# Side-chain changes in a nanobody modelled against a NIPSNAP protein

The target is a NIPSNAP domain-containing protein from Pseudomonadota, possibly a single domain of it.

Target sequence: MIYELKKYTANPGKAEALKQRFQARTMPIFERLGIEVLHCWTEPGAPDAFYYLTRFPSAEARDAALQAFGADPEWKAAKAASETDGPLLAGQTTVALVPTEFSPHEKA

Starting nanobody sequence: QVQLVESGGGLVRTGGSLRLSCAASGSLFGDLTHKWYRQAPGLQREWIATIFDDGEVDYASSVEGRFTGSRENEETVYLYLNNLEPEDTAVYYCEVFDSGTNKSYWGQGTQVTVSS

Structure prediction before any mutation:
């Protein structure tokens, strides 16, 4: 199992649009493509920040799933429709993670 | 302070190609996201590509298939402009977002002119 924590930072005034797109479009497309979302968070004191955690069976499975997502016609249409005034994201960070042997929930 | 320098613009004929570069330097603290924009005379600035910290590239539909972005390192990216048309004539700008400070920085732009 490999996990991926993403932090999105929205452009000014775009935080709600970003979260609404993620909930209404990104998550259902992820589900269709087999991308498992475990949690989504906001950060107190950082209203433009949005985090989510995904899980994949392997690094190869992650790469294939993310390639399929980026090429997906439904996603491309949703992205274009929401970004007529420019991108919603100012930027992102990505951290790939593997569970430790002492992780309390990985074995459950 | 952060400095951001675009280069590689110039005059090219229809169907030609150029490579733009954007190099960021100075007090940068987090992962960097680079974006390319362009602005033709009398028009609003148009987003054309985003190059993420991990090298993934996202394109506007107007340039997809013709333009290619790539990341050389944490600070420097390229935008390859292929099959250029007169409507691609614009000043091309690079923006960099520093996730460590949540600040964006802009270059002064590089002119691309496509003649028929």
């Amino acid at each position: 199992m490999i996990y991926e924590l993403k932090k999105y930072t929205a452009n000014p005034g775009k935080a709600e649009a970003l979260k609404q797109r993620f909930q209404a479009r990104t998550m259902p497309i992820f589900e269709r493509l087999g991308i498992e979302v475990l949690h989504c968070w906001t950060e107190p004191g950082a209203p433009d920040a949005f985090y989510y955690l995904t899980r994949f069976p392997s690094a190869e499975a992650r790469d294939a799933a993310l390639q399929a997502f980026g090429a997906d016609p439904e996603w491309k249409a949703a992205k274009a429709a929401s970004e007529t005034d420019g991108p919603l994201l100012a930027g992102q960070t990505t951290v790939a993670l593997v569970p430790t042997e002492f992780s309390p929930h990985e074995k459950a | 302070q952060v400095q951001l320098v675009e280069s590689g613009g110039g005059l090219v004929r229809t169907g030609g190609s150029l490579r733009l570069s954007c190099a960021a330097s100075g007090s940068l603290f987090g992962d960097l996201t680079h974006k390319w924009y362009r602005q033709a005379p009398g028009l609003q600035r148009e987003w054309i590509a985003t190059i993420f910290d991990d090298g993934e590239v996202d394109y506007a539909s107007s340039v997809e298939g013709r333009f290619t972005g790539s990341r050389e390192n944490e600070e420097t990216v390229y935008l390859y402009l292929n099959n250029l048309e007169p409507e691609d004539t614009a000043v091309y700008y690079c923006e960099v977002f520093d996730s460590g400070t949540n600040k964006s920085y802009w270059g002064q732009g590089t002119q691309v002119t496509v003649s028929s």

Numbering runs sequentially along each chain rather than by an antibody scheme. The target's site centres on a strand, Ala90 to Thr94, and the preceding loop with Glu83, Pro87 and Leu89. Nearby are Lys6, Lys7 and Thr9 on another strand, and Lys76 and Lys79 on a helix.

All structures and binding effects here are a prediction model's estimates, not measurements. Every substitution is in the binder. Each mutant is built on and compared with the baseline, the best design so far.

## Mutant 1: T33S and D53N

Thr33 in CDR1 rests against target Gly91 and hydrogen-bonds to the Gln92 backbone. Asp53 in CDR2 only grazes Gln92, Thr93 and Thr94. What is the net effect of T33S and D53N on predicted binding?

Result: A net gain. Both substitutions enter the baseline.

Ser33 makes only light contact, but Asn53 forms a backbone-to-backbone hydrogen bond with target Gln92 and lies against Thr93. Binder Phe52 gains contact with Gly91 and binder Asp54 bonds to Gln92, while framework Glu64 loses its salt bridge to target Lys76. CDR2 seems to sit more closely along the strand, though neither substitution can be credited alone.

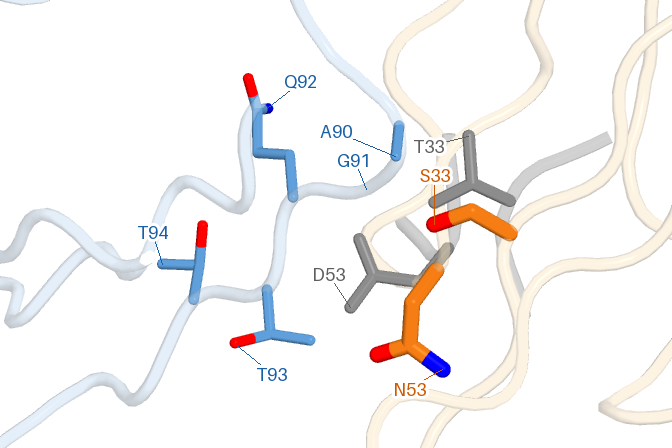
T33S and D53N beside target Ala90 to Thr94, with old side chains gray, new ones orange and target residues blue. These views use one predicted model apiece and draw its polar contacts as dashes; the description keeps to bonds found in a majority of the models.

## Mutant 2: D58P and F97I

Asp58 in CDR2 forms a salt bridge with target Lys79, close to the like-charged Glu83. Phe97 in CDR3 covers target Thr9, Ala90 and Gly91. Would you expect D58P and F97I to loosen the binder's hold?

Result: Yes, the predicted hold loosens greatly. The baseline stands.

The model cannot place this mutant reliably. Proline removes the charge and constrains the backbone, while isoleucine lacks a flat ring. Either could be responsible.

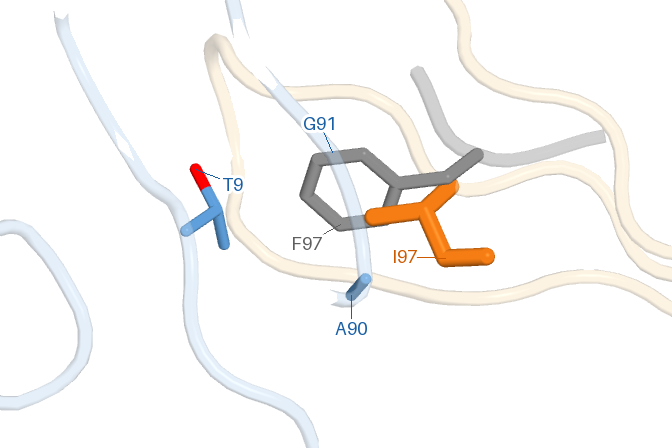
F97I with target Thr9, Ala90 and Gly91.

## Mutant 3: F52M

Phe52 in CDR2 lies across target Leu89, Gly91 and Gln92. Does the F52M mutant retain, exceed or fall short of the baseline's predicted binding?

Result: It falls far short and is dropped.

No dependable binding arrangement emerges. Methionine is hydrophobic too, so hydrophobicity alone seems insufficient. Glycine leaves the target's backbone exposed, and a rigid ring probably covers it better than a flexible chain.

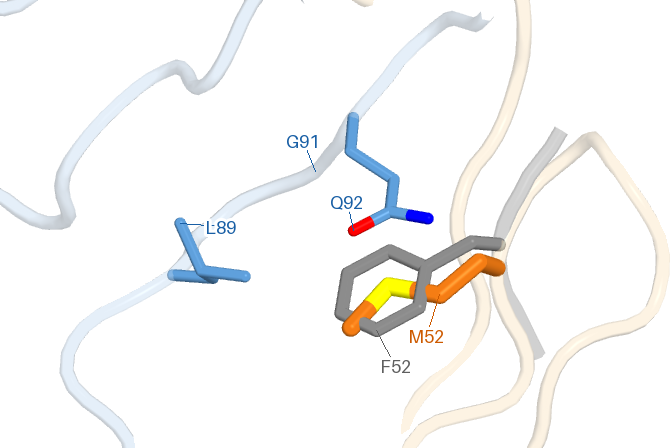
F52M with target Leu89, Gly91 and Gln92.

## Mutant 4: S99G

Ser99 in CDR3 just brushes target Lys7. Would S99G likely compromise the binder's hold?

Result: Unlikely; the hold is predicted to tighten. Gly99 joins the baseline.

Gly99 brushes Lys7 just as lightly, so contacts do not explain the gain. Glycine may let the loop adopt a more comfortable shape.

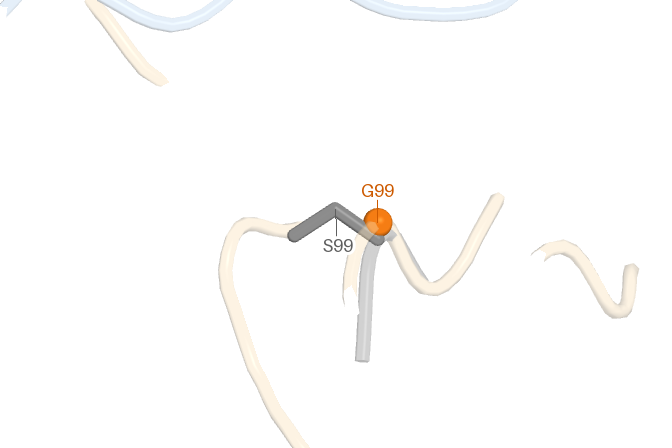
S99G, with no target residue close enough to draw.

## Mutant 5: D58S and F97Y

Binder Asp58 pairs with target Lys79, and binder Phe97 covers Thr9, Ala90 and Gly91. With D58S and F97Y, is the mutant predicted to bind less or more avidly?

Result: Less avidly. Neither substitution is kept.

Ser58 hydrogen-bonds to target Lys79, as does the backbone of binder Tyr59, but the salt bridge is gone. Tyr97 keeps Ala90 and Gly91 and loses Thr9. The lost charge pair, the reduced ring contact or both may account for the decline.

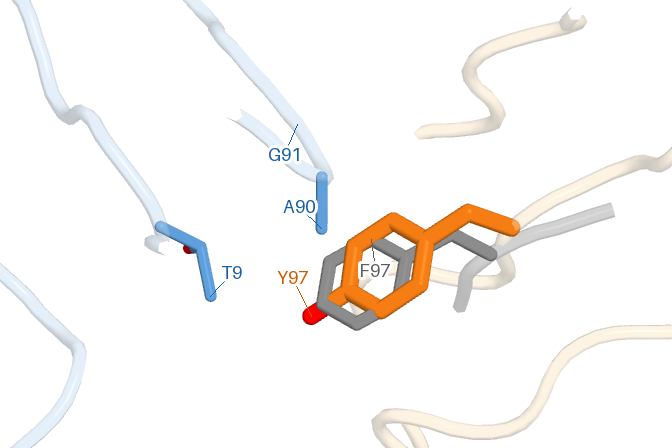
F97Y with target Thr9, Ala90 and Gly91.

## Mutant 6: S33R and D58Y

Binder Ser33 skims target Ala90, Gly91 and Gln92, while Asp58 bridges to target Lys79. What impact do S33R and D58Y have on predicted binding strength?

Result: It decreases sharply. The baseline is unchanged.

The mutant's position on the target is uncertain. Arginine may be too long to fit beside the strand, and tyrosine cannot form the salt bridge.

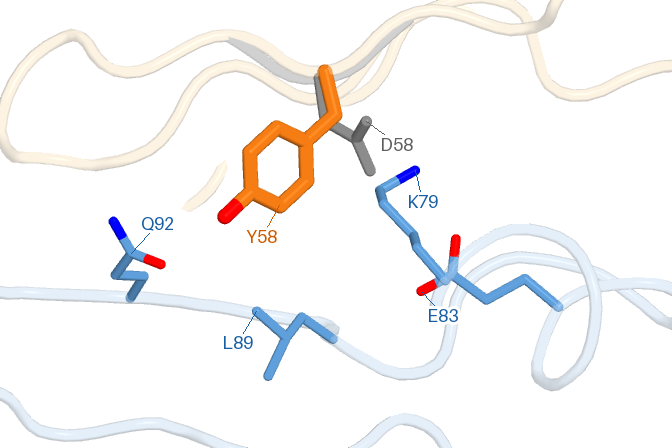
D58Y, with the mutant laid onto the earlier design's pose, near target Lys79, Glu83, Leu89 and Gln92.

## Mutant 7: E56H and F97L

Glu56 in CDR2 hydrogen-bonds to target Gln92, and Phe97 sits over target Thr9, Ala90 and Gly91. What net effect on binding is predicted for E56H and F97L?

Result: A large net loss. Both are discarded.

The binder shifts on the target. His56 only grazes Gln92, and Leu97 keeps Thr9 and Ala90 but loses Gly91. Weakening two separate attachment points plausibly unsettles the interface.

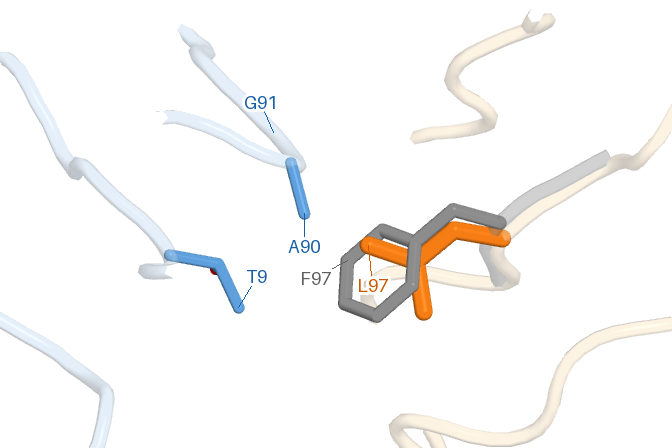
F97L with target Thr9, Ala90 and Gly91.

## Mutant 8: D31H and N53T

Asp31 in CDR1 and Asn53 both lean on target Thr93, and Asn53 shares a backbone hydrogen bond with Gln92. Would you expect D31H and N53T to loosen the hold?

Result: Yes, considerably, in the model. The baseline stays.

His31 contacts target Thr94 and bonds with it backbone to backbone, while Thr53 hydrogen-bonds to Gln92 and Thr94. However, both leave Thr93, binder Asp54 stops resting on Thr94, and binder Glu56 loses its bond to Gln92. The new bonds apparently do not repay these losses.

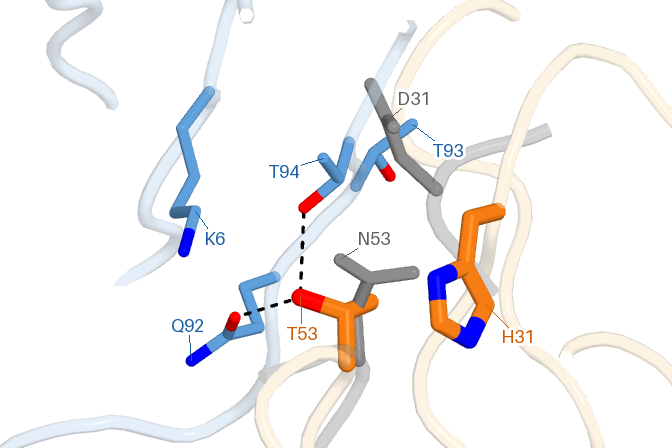
D31H and N53T, with the old binder laid onto the new pose, near target Lys6, Gln92, Thr93 and Thr94.

## Mutant 9: S33D

Binder Ser33 is in faint contact with target Ala90, Gly91 and Gln92. Does S33D retain, exceed or fall short of the baseline's computed binding?

Result: It falls short by a wide margin and is set aside.

Asp33 presses against target Gly91 and bonds to the Gln92 backbone. Yet binder Asn53 loses its backbone bond to Gln92 and its Thr93 contact, and binder Asp54 no longer rests on Thr94. A carboxylate is costly to shield from water, and here it may also displace CDR2.

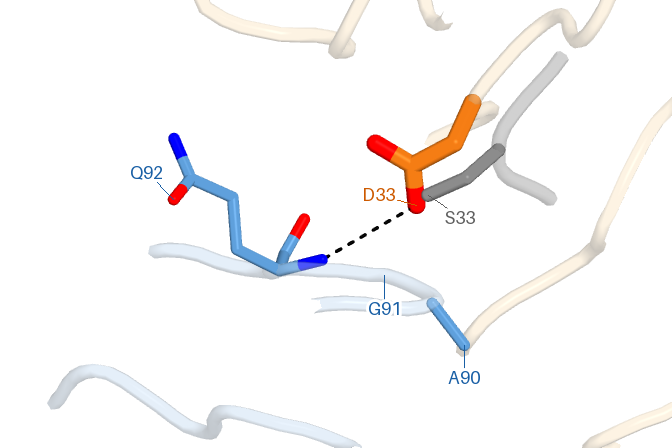
S33D with target Ala90, Gly91 and Gln92.

## Mutant 10: D54H

Asp54 in CDR2 nestles against target Gln92 and Thr94, hydrogen-bonding to both. Would D54H likely compromise the hold?

Result: Yes, the predicted hold is severely compromised. Asp54 stays.

The model finds no convincing placement. A compact carboxylate can accept hydrogen bonds from both neighbours, an arrangement the bulkier, mostly neutral histidine probably cannot reproduce.

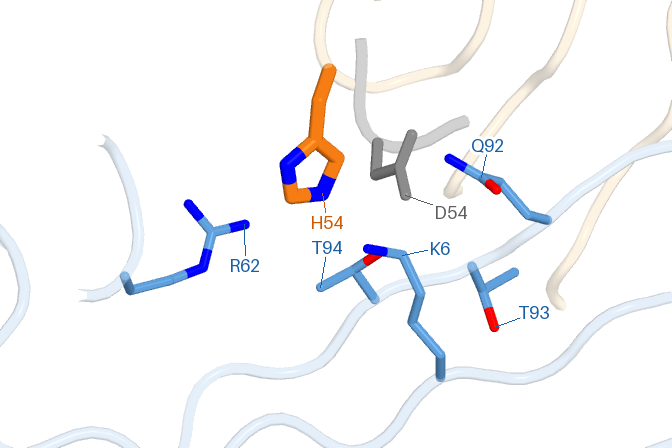
D54H with target Lys6, Arg62, Gln92, Thr93 and Thr94.

## Mutant 11: F29S and V57I

Neither Phe29 in CDR1 nor Val57 in CDR2 touches the target consistently. With F29S and V57I, is the mutant expected to bind less or more avidly?

Result: More avidly. Both substitutions pass into the baseline.

Ser29 and Ile57 also lack lasting target contacts, so the interface offers no direct explanation. Either might help shape its loop.

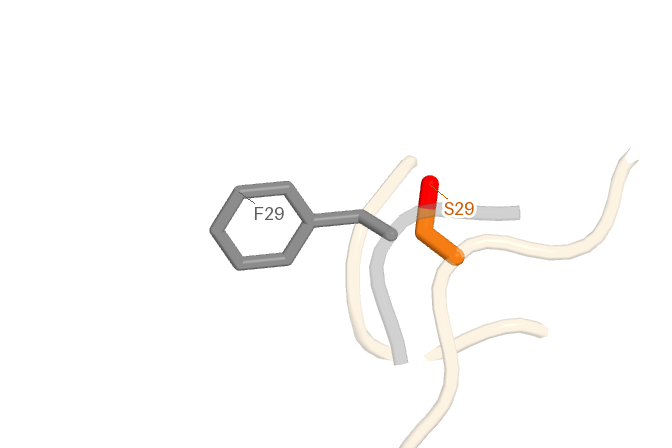
F29S, with no target residue close enough to draw.

## Mutant 12: K35I and D54Q

Lys35 in CDR1 lies against target Pro87 and hydrogen-bonds to the backbone of Leu89 and Ala90. Asp54 contacts target Gln92 through Thr94, bonding to Gln92 and Thr94. How do K35I and D54Q affect modelled binding strength?

Result: It drops steeply. Neither is carried forward.

Ile35 scarcely reaches Ala90 and has no amine to offer backbone carbonyls. Gln54 keeps only Thr94, bonding to its backbone. Binder Ser33 gains a bond to the Ala90 backbone, but Asn53 loses Thr93. The polar attachments probably suffer at both ends of the strand.

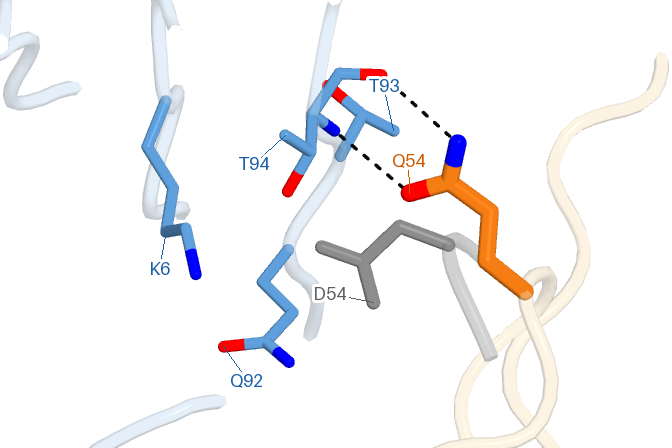
D54Q with target Lys6, Gln92, Thr93 and Thr94.

## Mutant 13: F52Y and F97T

Binder Phe52 covers target Leu89, Gly91 and Gln92, and Phe97 covers Thr9, Ala90 and Gly91. What is the net predicted effect of F52Y and F97T?

Result: A heavy loss of binding. The baseline holds.

Tyr52 preserves the ring's contacts, whereas Thr97 keeps only Ala90. Binder Asn102 picks up Thr9, and Asp58 fits less closely against Lys79. The missing ring at 97 is the likelier cause, though tyrosine's hydroxyl could contribute.

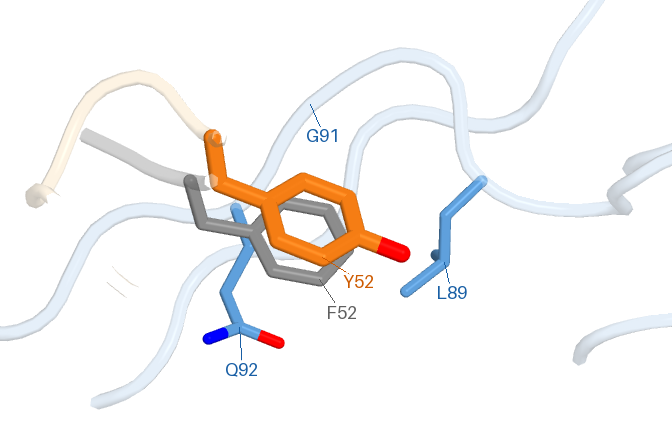
F52Y with target Leu89, Gly91 and Gln92.

## Mutant 14: D58M and F97W

Binder Asp58 touches and charge-pairs with target Lys79, while Phe97 spans Thr9, Ala90 and Gly91. Would you expect D58M and F97W to loosen the hold?

Result: Yes, the computed hold is far looser. Both are dropped.

No trustworthy complex is predicted. Methionine avoids the like charge of target Glu83 but forfeits the salt bridge, and tryptophan may be too large for its patch.

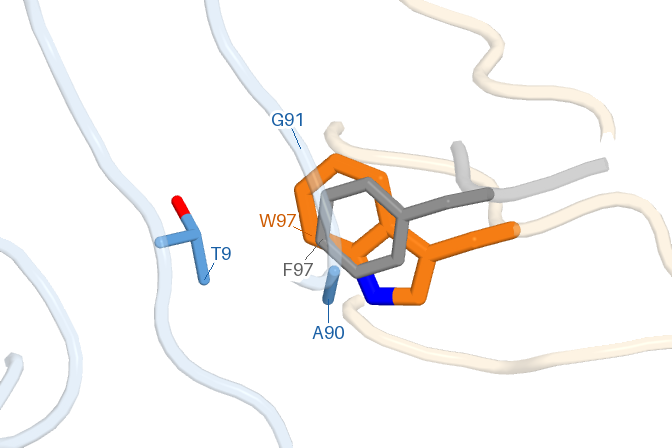
F97W with target Thr9, Ala90 and Gly91.

## Mutant 15: N53D and G99Y

Binder Asn53 rests on target Thr93, and Gly99 grazes Lys7. With N53D and G99Y, does predicted binding match, exceed or fall short of the baseline's?

Result: It falls far short. The baseline remains.

The binder moves, leaving Asp53 without a stable contact and Tyr99 brushing target Gln67 and Ala71. Binder Asp31 loses Thr93, and Lys35 loses its backbone bonds to Leu89 and Ala90. The restored charge at 53 or the bulk at 99 could be responsible.

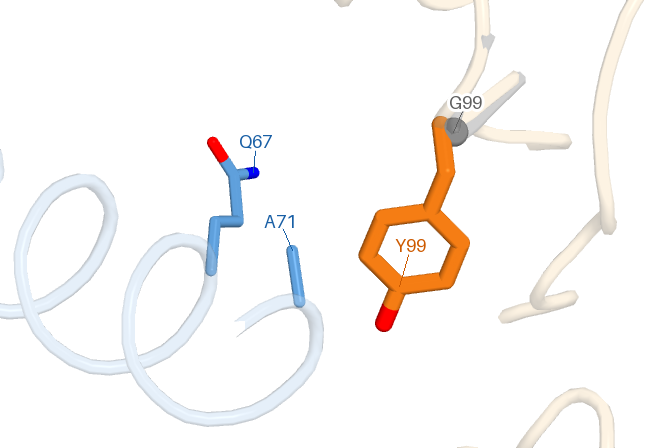
G99Y, with the old binder laid onto the new pose, near target Gln67 and Ala71.

## Mutant 16: F52N

Binder Phe52 stretches over target Leu89, Gly91 and Gln92. Would F52N likely compromise the hold?

Result: Yes, the modelled hold weakens greatly. Phe52 stays.

Asn52 reaches only Gln92, and binder Asp54 loses Thr93. As with methionine, the likely problem is the absence of a broad ring over Leu89 and Gly91.

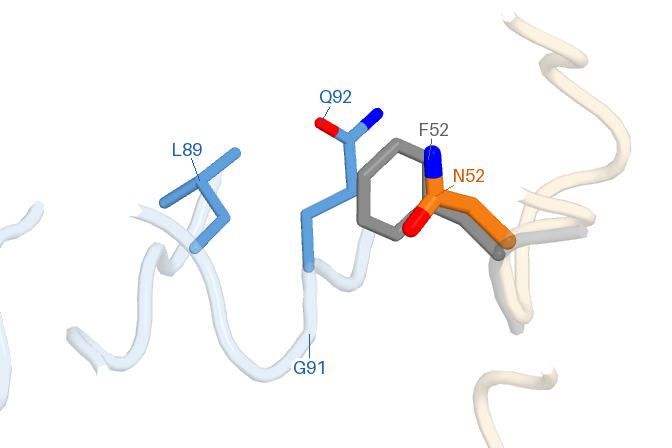
F52N with target Leu89, Gly91 and Gln92.

## The final design

The best design is mutant 11, carrying F29S, T33S, D53N, V57I and S99G. It is predicted to bind far better than the starting nanobody, with a confidently modelled interface.

Final sequence: QVQLVESGGGLVRTGGSLRLSCAASGSLSGDLSHKWYRQAPGLQREWIATIFNDGEIDYASSVEGRFTGSRENEETVYLYLNNLEPEDTAVYYCEVFDGGTNKSYWGQGTQVTVSS

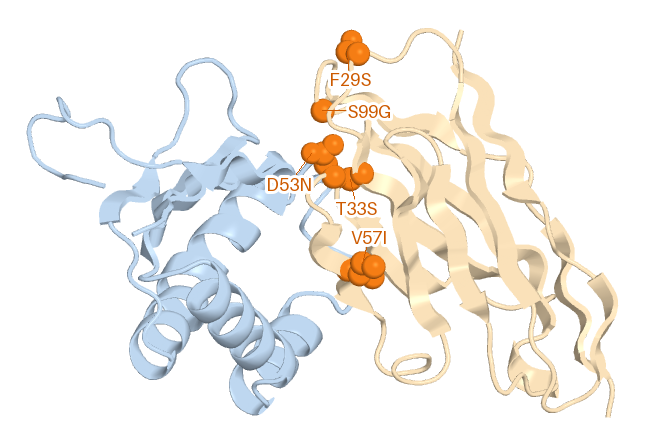
The whole final complex, with the target pale blue, the binder pale orange and side chains that differ from the start as orange spheres.

## What this target wants from a binder

The predictions favor flat rings over the target strand around Gly91: Phe52 on Leu89, Gly91 and Gln92, and Phe97 on Thr9, Ala90 and Gly91. The evidence is direct for position 52, whereas 97 is only ever changed alongside another position.

They also favor well-fitted polar groups along that strand. Binder Lys35 and the small, neutral Ser33 bond to its backbone, Asp31 and Asn53 contact Thr93, and the short Asp54 bonds to Gln92 and Thr94. Around this core, binder Glu56, Asp58 and Glu64 pair with target Lys6, Lys79 and Lys76 respectively, and framework Trp47 meets Pro87. Glycine at 99 and the Ser29 and Ile57 combination help for reasons the contacts do not reveal.

The clearest changes to avoid, according to the predictions, are removing the ring at 52, placing aspartate at 33 and putting histidine at 54. Replacing Lys35, Asp58 or Phe97 also looks risky, though that evidence comes from paired substitutions. A new hydrogen bond appears to be a poor trade when neighbouring residues lose their fit.